# Fitting an antibody to a WYL domain

How do you grip a surface where small greasy patches sit among charged side chains? Covering the patches sheds water favorably, but burying a charge without a partner is costly. That is the problem this site on a bacterial WYL domain-containing protein poses for an antibody Fv. Every structure and binding outcome here comes from computation, and none from an assay.

Target: MQQTDIDKLLRTAIRECRLVAFMLDQRPRRGEPHDYGLIDGEARLFFYQTGGASSSGRPLGWRWAVLSRVSDLHLLSEHFAGTRPAPSGRHVKWDTLLATVSPRDTNMEHTDEA

Starting design: VH: EVQLQQSGTVLARPGASVKMSCEASGYTFTDYSMHWVKQRPGQGLEWIGAIDTSDGKASYIQKFKGKAKLTAVTSTTSVYMELSSLTNEDSAVYYCTLQYDEDGRDYWGQGTLVTVSA VL: EIVLTQSPVTLSVTPGDSVSLSCRASRDILAFLHWFQQTSHESPRLLIKYAKDLESGIPSRFSGSGSGTDFTLSINSVETEDFGMYFCQQDIDQPYTFGGGTKLEIK

Predicted structure:
Amino acid sequence: MQQTDIDKLLRTAIRECRLVAFMLDQRPRRGEPHDYGLIDGEARLFFYQTGGASSSGRPLGWRWAVLSRVSDLHLLSEHFAGTRPAPSGRHVKWDTLLATVSPRDTNMEHTDEA
Amino acid sequence: EVQLQQSGTVLARPGASVKMSCEASGYTFTDYSMHWVKQRPGQGLEWIGAIDTSDGKASYIQKFKGKAKLTAVTSTTSVYMELSSLTNEDSAVYYCTLQYDEDGRDYWGQGTLVTVSA
Amino acid sequence: EIVLTQSPVTLSVTPGDSVSLSCRASRDILAFLHWFQQTSHESPRLLIKYAKDLESGIPSRFSGSGSGTDFTLSINSVETEDFGMYFCQQDIDQPYTFGGGTKLEIK
């Protein structure tokens, strides 16, 4: 998968709050893509893992993915609500933040929650 | 440690509704979705749907939309499934199940047998 | 909806035989494929998670392989307690569908 394909897919997933699945270090990961950008010239994704394998044996939680180690990135049909209360990738010192998820609409002052 | 205890056998007539329960213990209830699976006698497994116990939102496979309704009650750490407009095709064992991330294992309830007969 | 097709539908063998069961997905599911066994009137039990990871407490005669769309469960030297139903399930994307099952029966 080309890096430009990964870039377009992650921007779409983050904009639409859709889950993604991919291989990271030959292990399957499924989760919410929250923040995508560059640190020291290296493209990285900060995501909340909701399924798949992990080296810790605990598949839920915040994870980093270095995109050069990611393959087979898939955009899923499932959606998530937006930012999680904490931690947020917004506290990370990014060199360039390319995409970040919008705040949850549960933070709206009035309205249309269902 | 982790246990899923389901309600007992139900005998029902066609056209009726049935509500069954799955009581969870041994973990933080709101951290895990609860899934439901149907198995007719001598048949395979069908995924029905899941409920996010933190907010009560449920999702269903298309076949069960309008047939099944999932609800969760945090105070008793229980999930309920209601089946409506019962037919003979609804006669099955129904399982609640979850994958528990802390130990990486899956857990299944013992199943609830529903028999629909005139 | 992702369709999982298991084959064969029934497999008749003698204890001691080695067998392979197939699960094919209608689209790429990476390694989000799990194998379950149901050998009695009890609930299904997980054998293999994420295509190849043997669940704790499962005998080493069971193994899994594959990725993408084609997956295999292998049983090296079938034992009498292994007869029953085997199901695959994917959990890459909802709905988390099951395959139709393979019945492993004594010849």
């Amino acid at each position: 998968m080309q890096q430009t394909d990964i870039d377009k897919l992650l921007r779409t997933a983050i904009r639409e709050c859709r889950l993604v699945a991919f291989m990271l270090d030959q292990r399957p990961r499924r989760g919410e893509p929250h923040d995508y950008g560059l640190i020291d010239g290296e493209a990285r994704l900060f995501f909340y893992q909701t399924g798949g394998a992990s080296s810790s044996g605990r598949p839920l939680g915040w994870r980093w993915a270095v995109l050069s180690r990611v393959s087979d990135l898939h955009l899923l049909s499932e959606h998530f609500a937006g930012t999680r209360p904490a931690p947020s990738g917004r506290h990370v010192k990014w060199d360039t933040l390319l995409a970040t998820v919008s705040p949850r609409d549960t933070n709206m002052e009035h309205t249309d929650e269902a | 440690e982790v246990q899923l205890q389901q309600s007992g056998t139900v005998l029902a007539r066609p056209g009726a509704s049935v509500k069954m329960s799955c009581e969870a213990s041994g973990y933080t209830f709101t951290d895990y979705s609860m899934h439901w699976v149907k198995q007719r006698p001598g048949q395979g497994l069908e995924w029905i749907g899941a409920i996010d116990t933190s907010d009560g939102k449920a999702s269903y496979i298309q076949k069960f939309k309008g047939k099944a309704k999932l609800t969760a009650v945090t105070s008793t750490t229980s999930v309920y499934m209601e089946l409506s407009s019962l037919t003979n095709e609804d006669s099955a064992v129904y399982y609640c199940t979850l994958q528990y991330d802390e130990d990486g294992r899956d857990y299944w309830g013992q199943g609830t047998l529903v028999t629909v007969s005139a | 909806e992702i369709v999982l097709t298991q084959s064969p539908v029934t497999l008749s063998v003698t204890p001691g035989d080695s067998v392979s069961l197939s699960c094919r997905a209608s689209r790429d599911i990476l390694a989000f494929l799990h194998w379950f066994q149901q050998t009695s009137h009890e609930s299904p039990r997980l054998l293999i998670k994420y295509a190849k990871d043997l669940e704790s407490g499962i005998p080493s005669r069971f193994s899994g392989s594959g990725s993408g769309t084609d997956f295999t469960l292998s049983i090296n030297s079938v034992e009498t307690e292994d007869f029953g139903m085997y199901f695959c399930q994917q959990d890459i994307d909802q709905p988390y569908t099951f395959g139709g099952g393979t019945k492993l029966e004594i010849k």

H: and L: mark the antibody's heavy and light chains, and unprefixed residues belong to the target. Numbering runs sequentially along each chain. Each trial mutates the incumbent, the best design so far, and is compared with it.

## Trial 1

Q: H:Ser33 in CDR-H1 has no steady contact, and H:Lys57 in CDR-H2 grazes Ala114. Good or bad for predicted binding: H:p.Ser33Ile + H:p.Lys57Arg?

A: Neither, so the incumbent stays. Both new side chains lack a steady partner, probably lying too far out to matter in this pose.

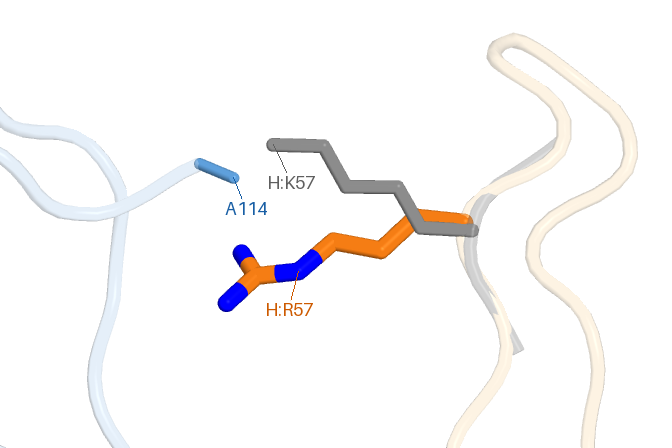
H:p.Lys57Arg beside Ala114, with the old side chain gray, the new one orange and target residues blue. Throughout, dashed lines are the polar contacts of just the one model drawn; the text counts only contacts that most of the models share.

## Trial 2

Q: H:Asp101 in CDR-H3 rests on Pro59 and Leu60, while L:Tyr96 in CDR-L3 hydrogen-bonds to Arg30. With H:p.Asp101Phe + L:p.Tyr96Glu, would you expect a stronger or weaker binder?

A: Neither; predicted binding is comparable, and the incumbent stays. The phenylalanine only brushes Pro59, and the glutamate finds no steady partner. New CDR-L3 contacts with Glu78 may offset the losses.

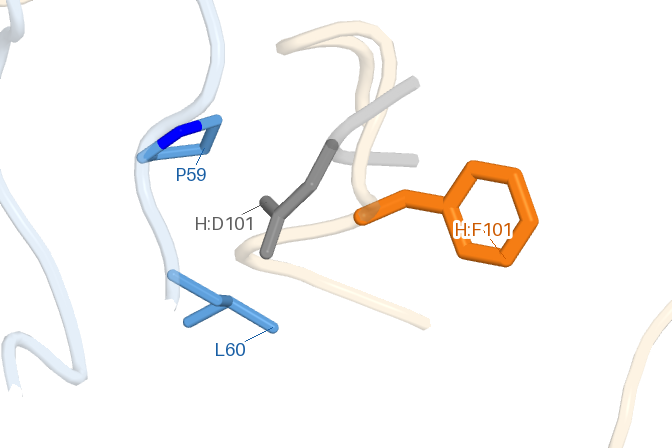
H:p.Asp101Phe with Pro59 and Leu60.

## Trial 3

Q: L:Leu30 in CDR-L1 nestles against Ala21, Phe22, Met23, Asp72 and His74. L:Ile92 in CDR-L3 touches Ala21, and its backbone hydrogen-bonds to Arg30. Does L:p.Leu30Val + L:p.Ile92Phe leave predicted affinity intact?

A: No, it drops. The shorter valine reaches only Met23, Pro28 and Asp72, while the phenylalanine spreads over Ala21, His74 and Leu76. The pose shifts and salt bridges to Arg27 and Arg58 break, suggesting that these side chains help seat the whole antibody.

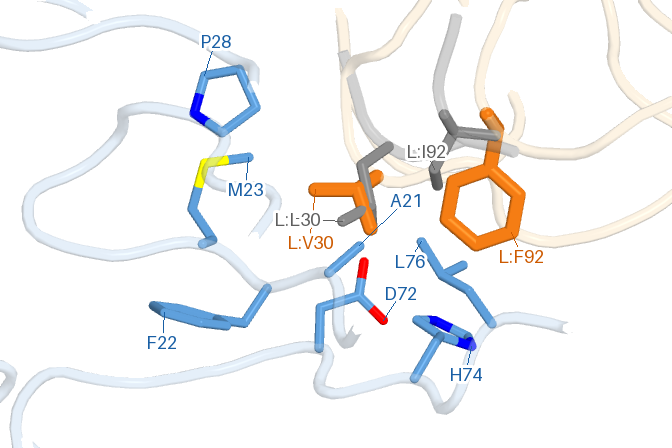
L:p.Leu30Val + L:p.Ile92Phe with Ala21, Met23, His74 and Leu76.

## Trial 4

Q: L:Phe32 in CDR-L1 covers Pro28, Arg29, Arg30 and Gly52. H:Asp101 meets Pro59 and Leu60, and L:Ile92 and L:Tyr96 both bond to Arg30. Is H:p.Asp101Gly + L:p.Phe32Ile + L:p.Ile92Arg + L:p.Tyr96Phe predicted to be enhancing, neutral or detrimental?

A: Strongly detrimental, with no reliable pose. Losing a broad ring and placing a positive charge near Arg30 are both plausible causes.

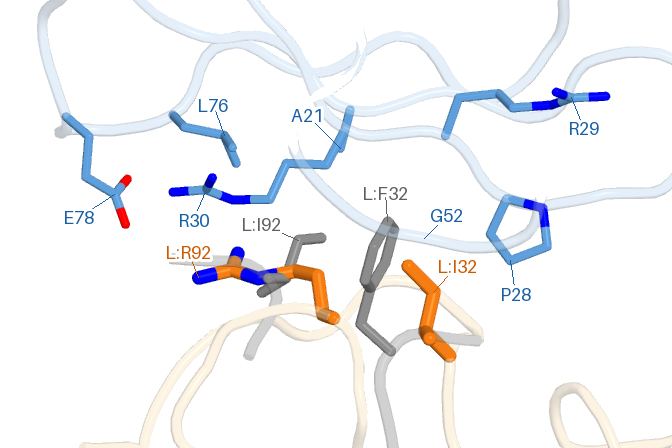
L:p.Phe32Ile + L:p.Ile92Arg with Ala21, Pro28 and Arg30.

## Trial 5

Q: H:Glu102 in CDR-H3 forms a salt bridge with Arg58, L:Ala31 touches Pro28, and L:Leu30 and L:Ile92 share Ala21. Would one anticipate weaker binding from H:p.Glu102Gln + L:p.Leu30Phe + L:p.Ala31Trp + L:p.Ile92Gln?

A: Yes, far weaker binding is predicted, and the pose becomes uncertain. Two adjacent aromatics may overcrowd CDR-L1, though the lost charge or the polar glutamine on Ala21 could contribute.

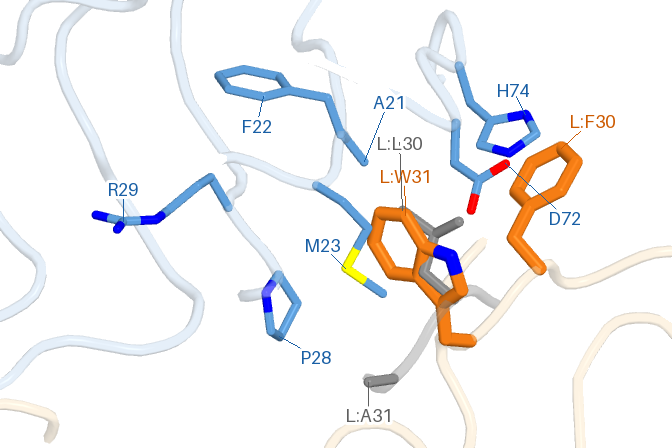
L:p.Ala31Trp + L:p.Leu30Phe with Phe22, Met23 and Pro28.

## Trial 6

Q: H:Glu102 pairs with Arg58, and little L:Ala31 sits on Pro28. Good or bad for predicted binding: H:p.Glu102Asp + L:p.Ala31Trp?

A: Very bad. The tryptophan reaches Phe22, Met23, Pro28 and Asp72, but the pose moves and L:Leu30 loses Ala21 and Phe22. The aspartate misses Arg58. The large ring seems to win contacts at its neighbor's expense.

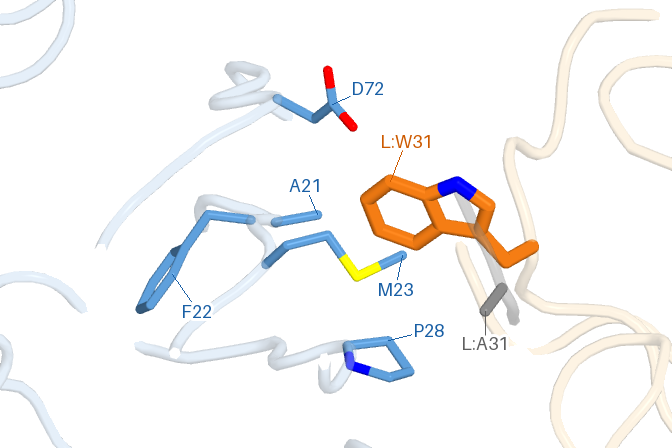
L:p.Ala31Trp with Phe22, Met23, Pro28 and Asp72.

## Trial 7

Q: H:Tyr100 has no steady partner, H:Asp101 meets Pro59 and Leu60, L:Asp53 in CDR-L2 pairs with Arg27, and L:Ile92 contacts Ala21 and Arg30. Would you expect H:p.Tyr100Ser + H:p.Asp101Gly + L:p.Asp53Thr + L:p.Ile92Leu to bind more strongly or weakly?

A: Neither; the prediction is comparable, and the incumbent stays. The serine and glycine skim Pro59, the threonine lacks a partner, and the leucine leans on Leu76. The Arg27 bridge looks dispensable, and a similar aliphatic side chain apparently serves at L:92.

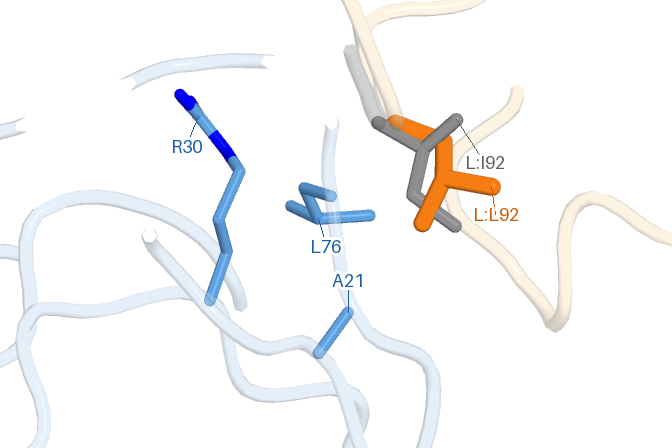
L:p.Ile92Leu with Ala21, Arg30 and Leu76.

## Trial 8

Q: H:Glu102 bridges to Arg58, and L:Leu30 fills the patch between Phe22 and His74. Does H:p.Glu102Asp + L:p.Leu30Arg leave predicted affinity intact?

A: No, it falls sharply, and no dependable pose emerges. A long, charged arginine probably suits this partly greasy patch poorly, although the shortened acid remains a suspect.

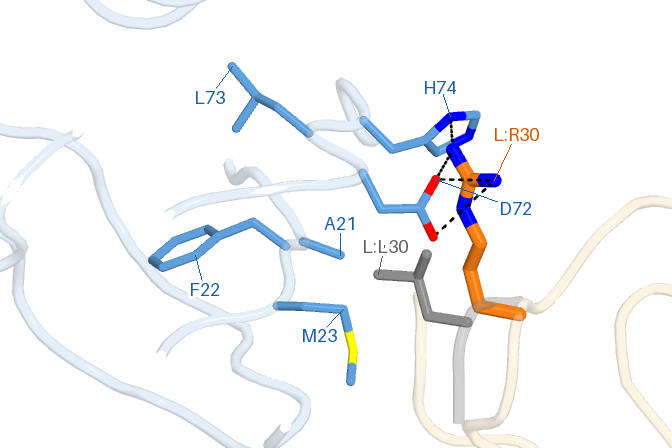
L:p.Leu30Arg with Phe22, Met23, Asp72 and His74.

## Trial 9

Q: H:Ala58 in CDR-H2 makes no steady contact, and L:Tyr96 hydrogen-bonds to Arg30. Is H:p.Ala58Met + L:p.Tyr96Phe predicted to be enhancing, neutral or detrimental?

A: Enhancing, and this becomes the incumbent. The methionine has no steady partner, and the phenylalanine just brushes Arg30 and Glu78. H:Lys57 gains a bond to the His79 backbone, and CDR-L3 engages Glu78. Those Glu78 contacts also appear in trials 1 and 2, so the contacts do not readily explain the gain.

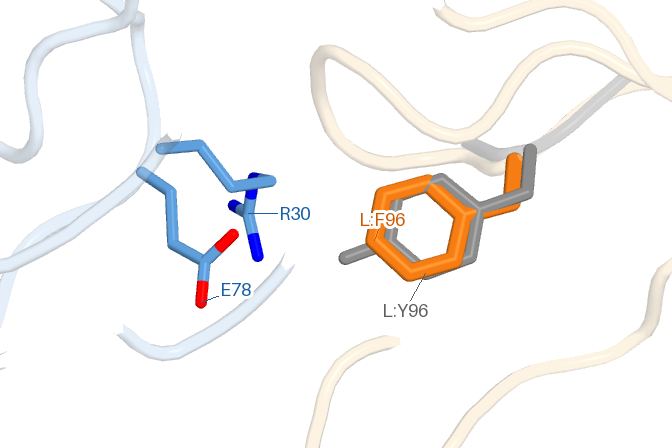
L:p.Tyr96Phe with Arg30 and Glu78.

## Trial 10

Q: H:Lys57 bonds to the His79 backbone, L:Leu30 and L:Phe32 cover the strands around Phe22 and Pro28, and L:Asp53 now lacks a steady partner. Would one anticipate weaker binding from H:p.Lys57Glu + L:p.Leu30Asp + L:p.Phe32Asn + L:p.Asp53Ile?

A: Yes, much weaker, with no trustworthy pose predicted. Two hydrophobic contacts turn small and polar, and the new aspartate may also repel Asp72.

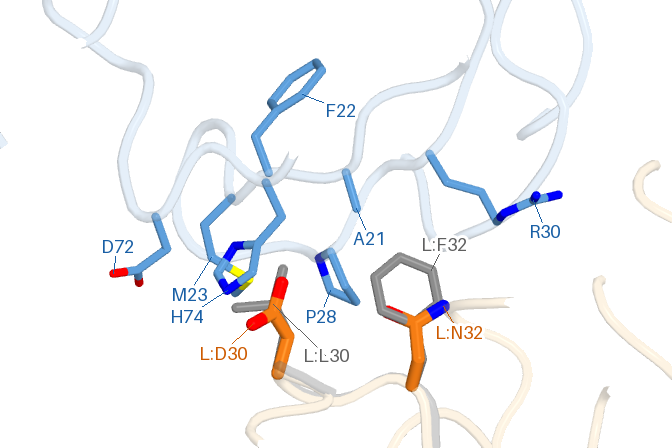
L:p.Leu30Asp + L:p.Phe32Asn with Phe22, Pro28, Arg30 and Asp72.

## Trial 11

Q: H:Tyr32 touches Leu60, H:Lys57 bonds to His79, and L:Leu30 fills its patch. L:Tyr50 in CDR-L2 lies on Pro28 and Gly52, bonding to the latter's backbone. Good or bad for predicted binding: H:p.Tyr32Phe + H:p.Lys57Phe + L:p.Leu30Asn + L:p.Tyr50Gln?

A: Very bad. H:Phe32 keeps Leu60, but H:Phe57 merely grazes His110. The asparagine retains only Met23 and the glutamine only Pro28, so thinner light-chain packing is a likely cause.

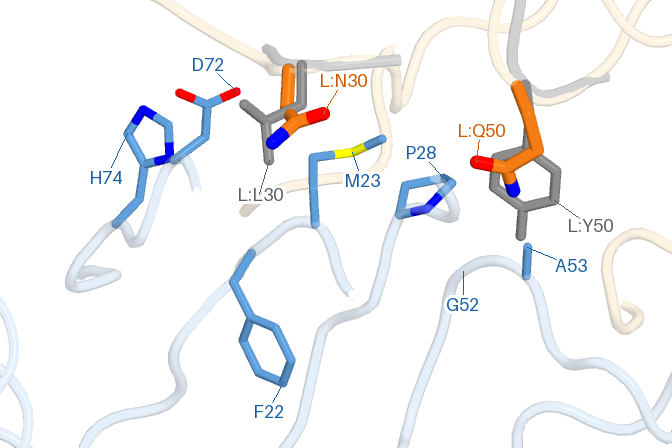
L:p.Leu30Asn + L:p.Tyr50Gln with Met23, Pro28 and Gly52.

## Trial 12

Q: H:Lys57 bonds to His79, while H:Glu102 now only brushes Arg58. With H:p.Lys57Arg + H:p.Glu102Asp, would you expect a stronger or weaker binder?

A: Neither; predicted binding is similar, and the incumbent stays. The arginine has no steady contact, and the aspartate rests against Arg58. Tolerance of the shorter acid here points toward the light-chain mutations as the trouble in trials 6 and 8.

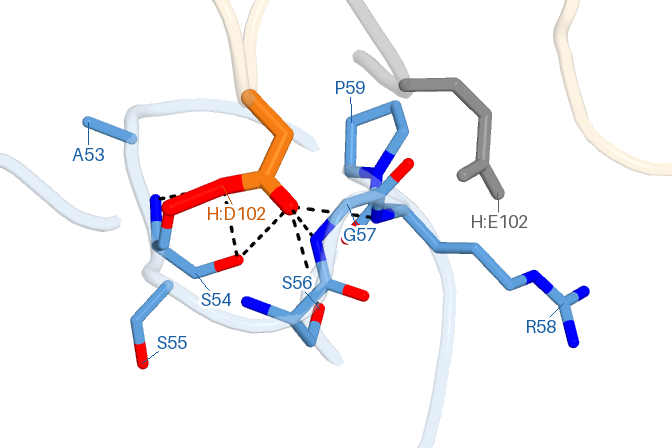
H:p.Glu102Asp with the loop from Ala53 to Pro59.

## Trial 13

Q: H:Asp55 in CDR-H2 grazes Arg104, H:Asp101 touches Leu60, H:Glu102 brushes Arg58, and L:Phe32 spans Pro28 to Arg30. Does H:p.Asp55Ser + H:p.Asp101Tyr + H:p.Glu102Leu + L:p.Phe32Trp leave predicted affinity intact?

A: No, it plunges, and the pose is unresolved. Tryptophan may be too large here, and removing three acids may weaken attraction to an arginine-rich surface.

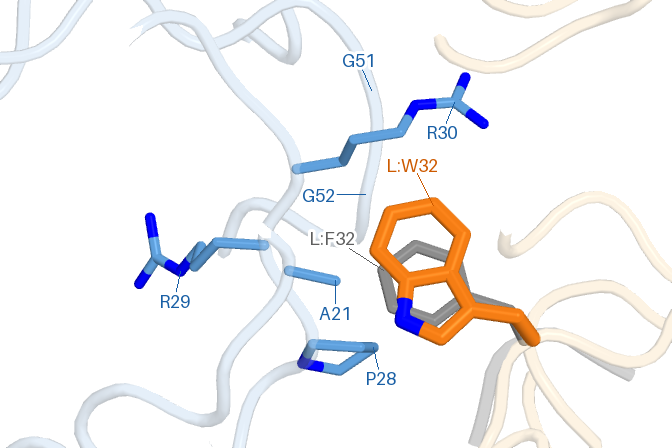
L:p.Phe32Trp with Pro28, Arg29, Arg30 and Gly52.

## Trial 14

Q: L:Ile92 contacts Ala21 and Arg30. L:Asp93 lies on Leu76 and hydrogen-bonds to Ser77 and the Glu78 backbone, despite that residue's like charge. Is L:p.Ile92Phe + L:p.Asp93His predicted to be enhancing, neutral or detrimental?

A: Severely detrimental, leaving no credible pose. Any relief of repulsion is probably outweighed by added bulk or disrupted hydrogen bonds.

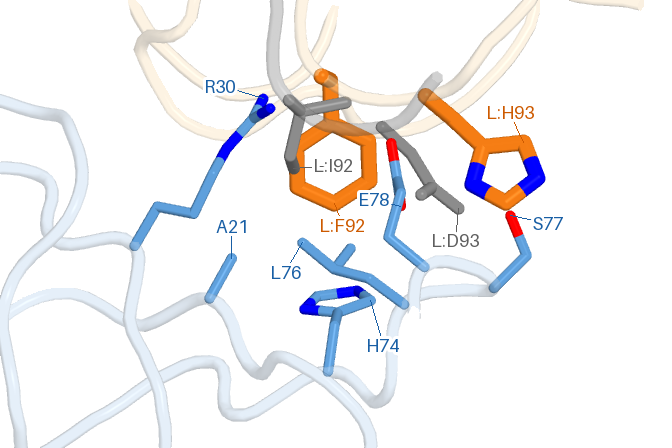
L:p.Asp93His + L:p.Ile92Phe with Leu76, Ser77 and Glu78.

## Trial 15

Q: H:Lys57 bonds to His79, and L:Phe32 covers Pro28, Arg29, Arg30 and Gly52. Would one anticipate weaker binding from H:p.Lys57Thr + L:p.Phe32Met?

A: Yes, weaker binding is predicted. The threonine has no steady partner, the methionine keeps only Pro28 and Arg30, and the pose shifts. Since trial 12 tolerates losing the His79 bond, the missing flat ring is the likelier cause.

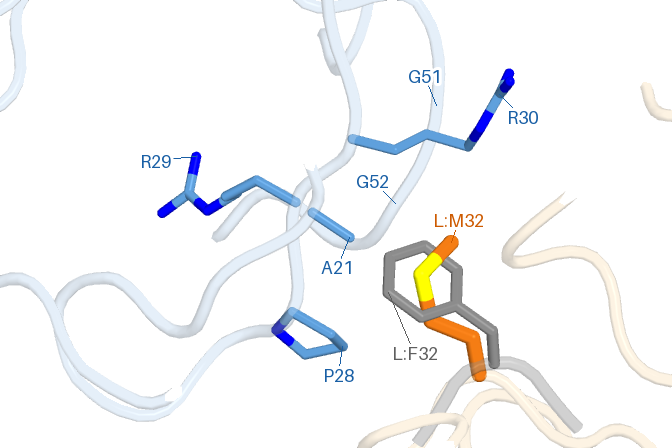
L:p.Phe32Met with Pro28, Arg29, Arg30 and Gly52.

## Trial 16

Q: H:Asp52 in CDR-H2 and H:Asp103 in CDR-H3 lack steady contacts, H:Lys57 bonds to His79, and L:Gln94 touches Glu78. Good or bad for predicted binding: H:p.Asp52Asn + H:p.Lys57Arg + H:p.Asp103Asn + L:p.Gln94Thr?

A: Good, giving a new incumbent. The threonine hydrogen-bonds to Glu78, the arginine pairs with Glu32 despite nearby Arg84, and both asparagines make light contact. The pose shifts, letting H:Asp31 bridge to Arg58 and H:Asp55 to Arg84. Better charge pairing plausibly helps, but no single mutation can claim the credit.

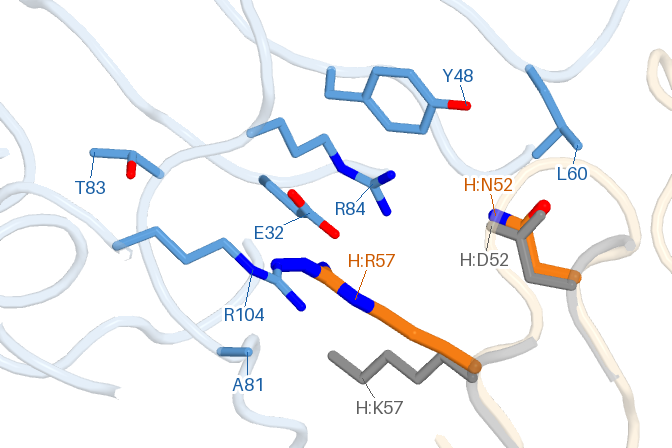
H:p.Lys57Arg + H:p.Asp52Asn with Glu32, Tyr48, Leu60 and Arg84.

## Trial 17

Q: H:Ser33 now grazes Leu60, and L:Ala31 only skims Pro28. With H:p.Ser33Ile + L:p.Ala31Val, would you expect a stronger or weaker binder?

A: Stronger, by prediction, and both mutations join the incumbent. The isoleucine settles on Leu60 and the valine on Met23 and Pro28, although L:Asp53 loses a bridge to Arg27. Modest hydrophobic growth seems to fill gaps. The same isoleucine finds no partner in trial 1, so its contact appears to depend on the shifted pose.

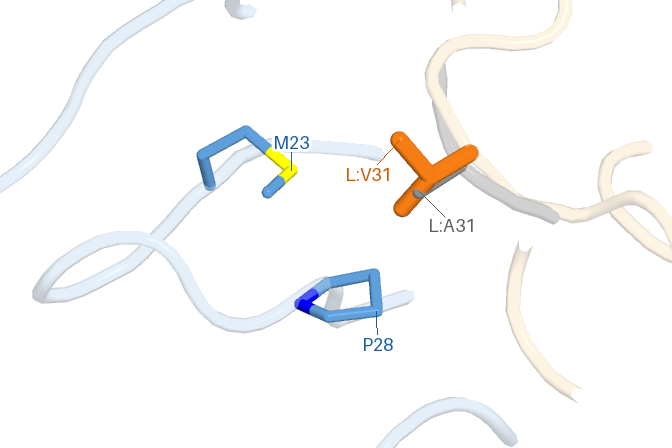
L:p.Ala31Val with Met23 and Pro28.

## Trial 18

Q: H:Asp31 forms a salt bridge with Arg58, and H:Asp55 with Arg84. Does H:p.Asp31Ala + H:p.Asp55Leu leave predicted affinity intact?

A: No, it drops. The alanine only brushes Pro59 and Leu60, and the leucine grazes Arg84. Neither can balance an arginine's charge, suggesting that at least one bridge matters.

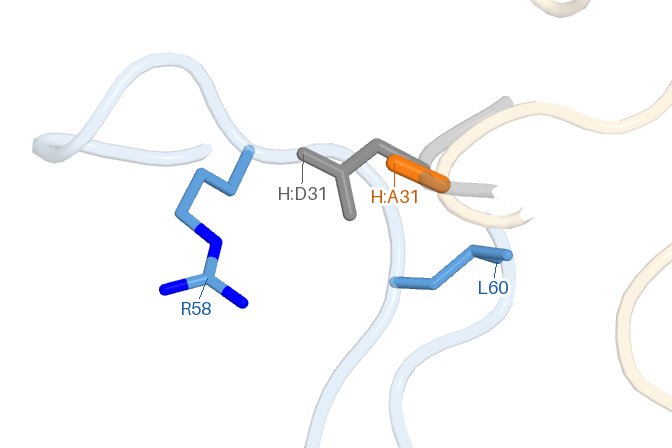
H:p.Asp31Ala with Arg58 and Leu60.

## What this target wants

The best design comes from trial 17 and also carries the mutations of trials 9 and 16. It is predicted to bind far better than the start, with a confidently modelled interface.

Final design: VH: EVQLQQSGTVLARPGASVKMSCEASGYTFTDYIMHWVKQRPGQGLEWIGAINTSDGRMSYIQKFKGKAKLTAVTSTTSVYMELSSLTNEDSAVYYCTLQYDENGRDYWGQGTLVTVSA VL: EIVLTQSPVTLSVTPGDSVSLSCRASRDILVFLHWFQQTSHESPRLLIKYAKDLESGIPSRFSGSGSGTDFTLSINSVETEDFGMYFCQQDIDTPFTFGGGTKLEIK

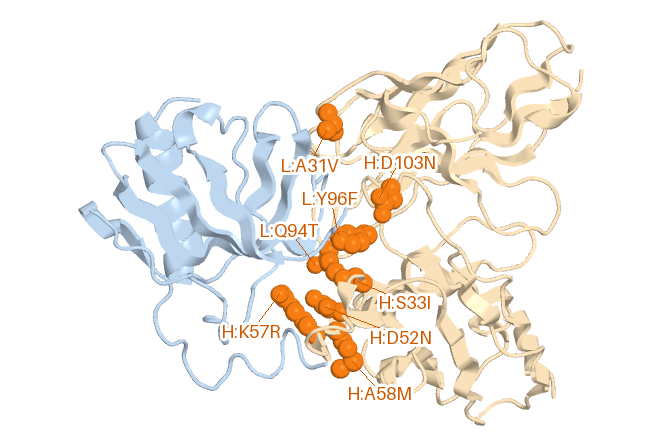
The final complex, with the target pale blue, the binder pale orange and side chains that differ from the start as orange spheres.

The predictions favor a closely fitted hydrophobic center: leucine at L:30 against Phe22 and His74, valine at L:31 on Met23, phenylalanine at L:32 across Pro28 to Arg30, and tyrosine at L:50 on Gly52. They also favor isoleucine or leucine at L:92 near Leu76, and isoleucine at H:33 on Leu60.

Around that center, they favor matched polar partners: L:Asp93 and L:Thr94 bonding to Ser77 and Glu78, and the acids H:Asp31, H:Asp55 and H:Glu102 facing Arg58, Arg84 and Arg27, respectively.

Because mutations always come in groups, the cautions are inferences. The predictions argue against replacing L:Leu30 or L:Phe32, forcing large rings into L:31 or L:92, and stripping away acids that have found an arginine.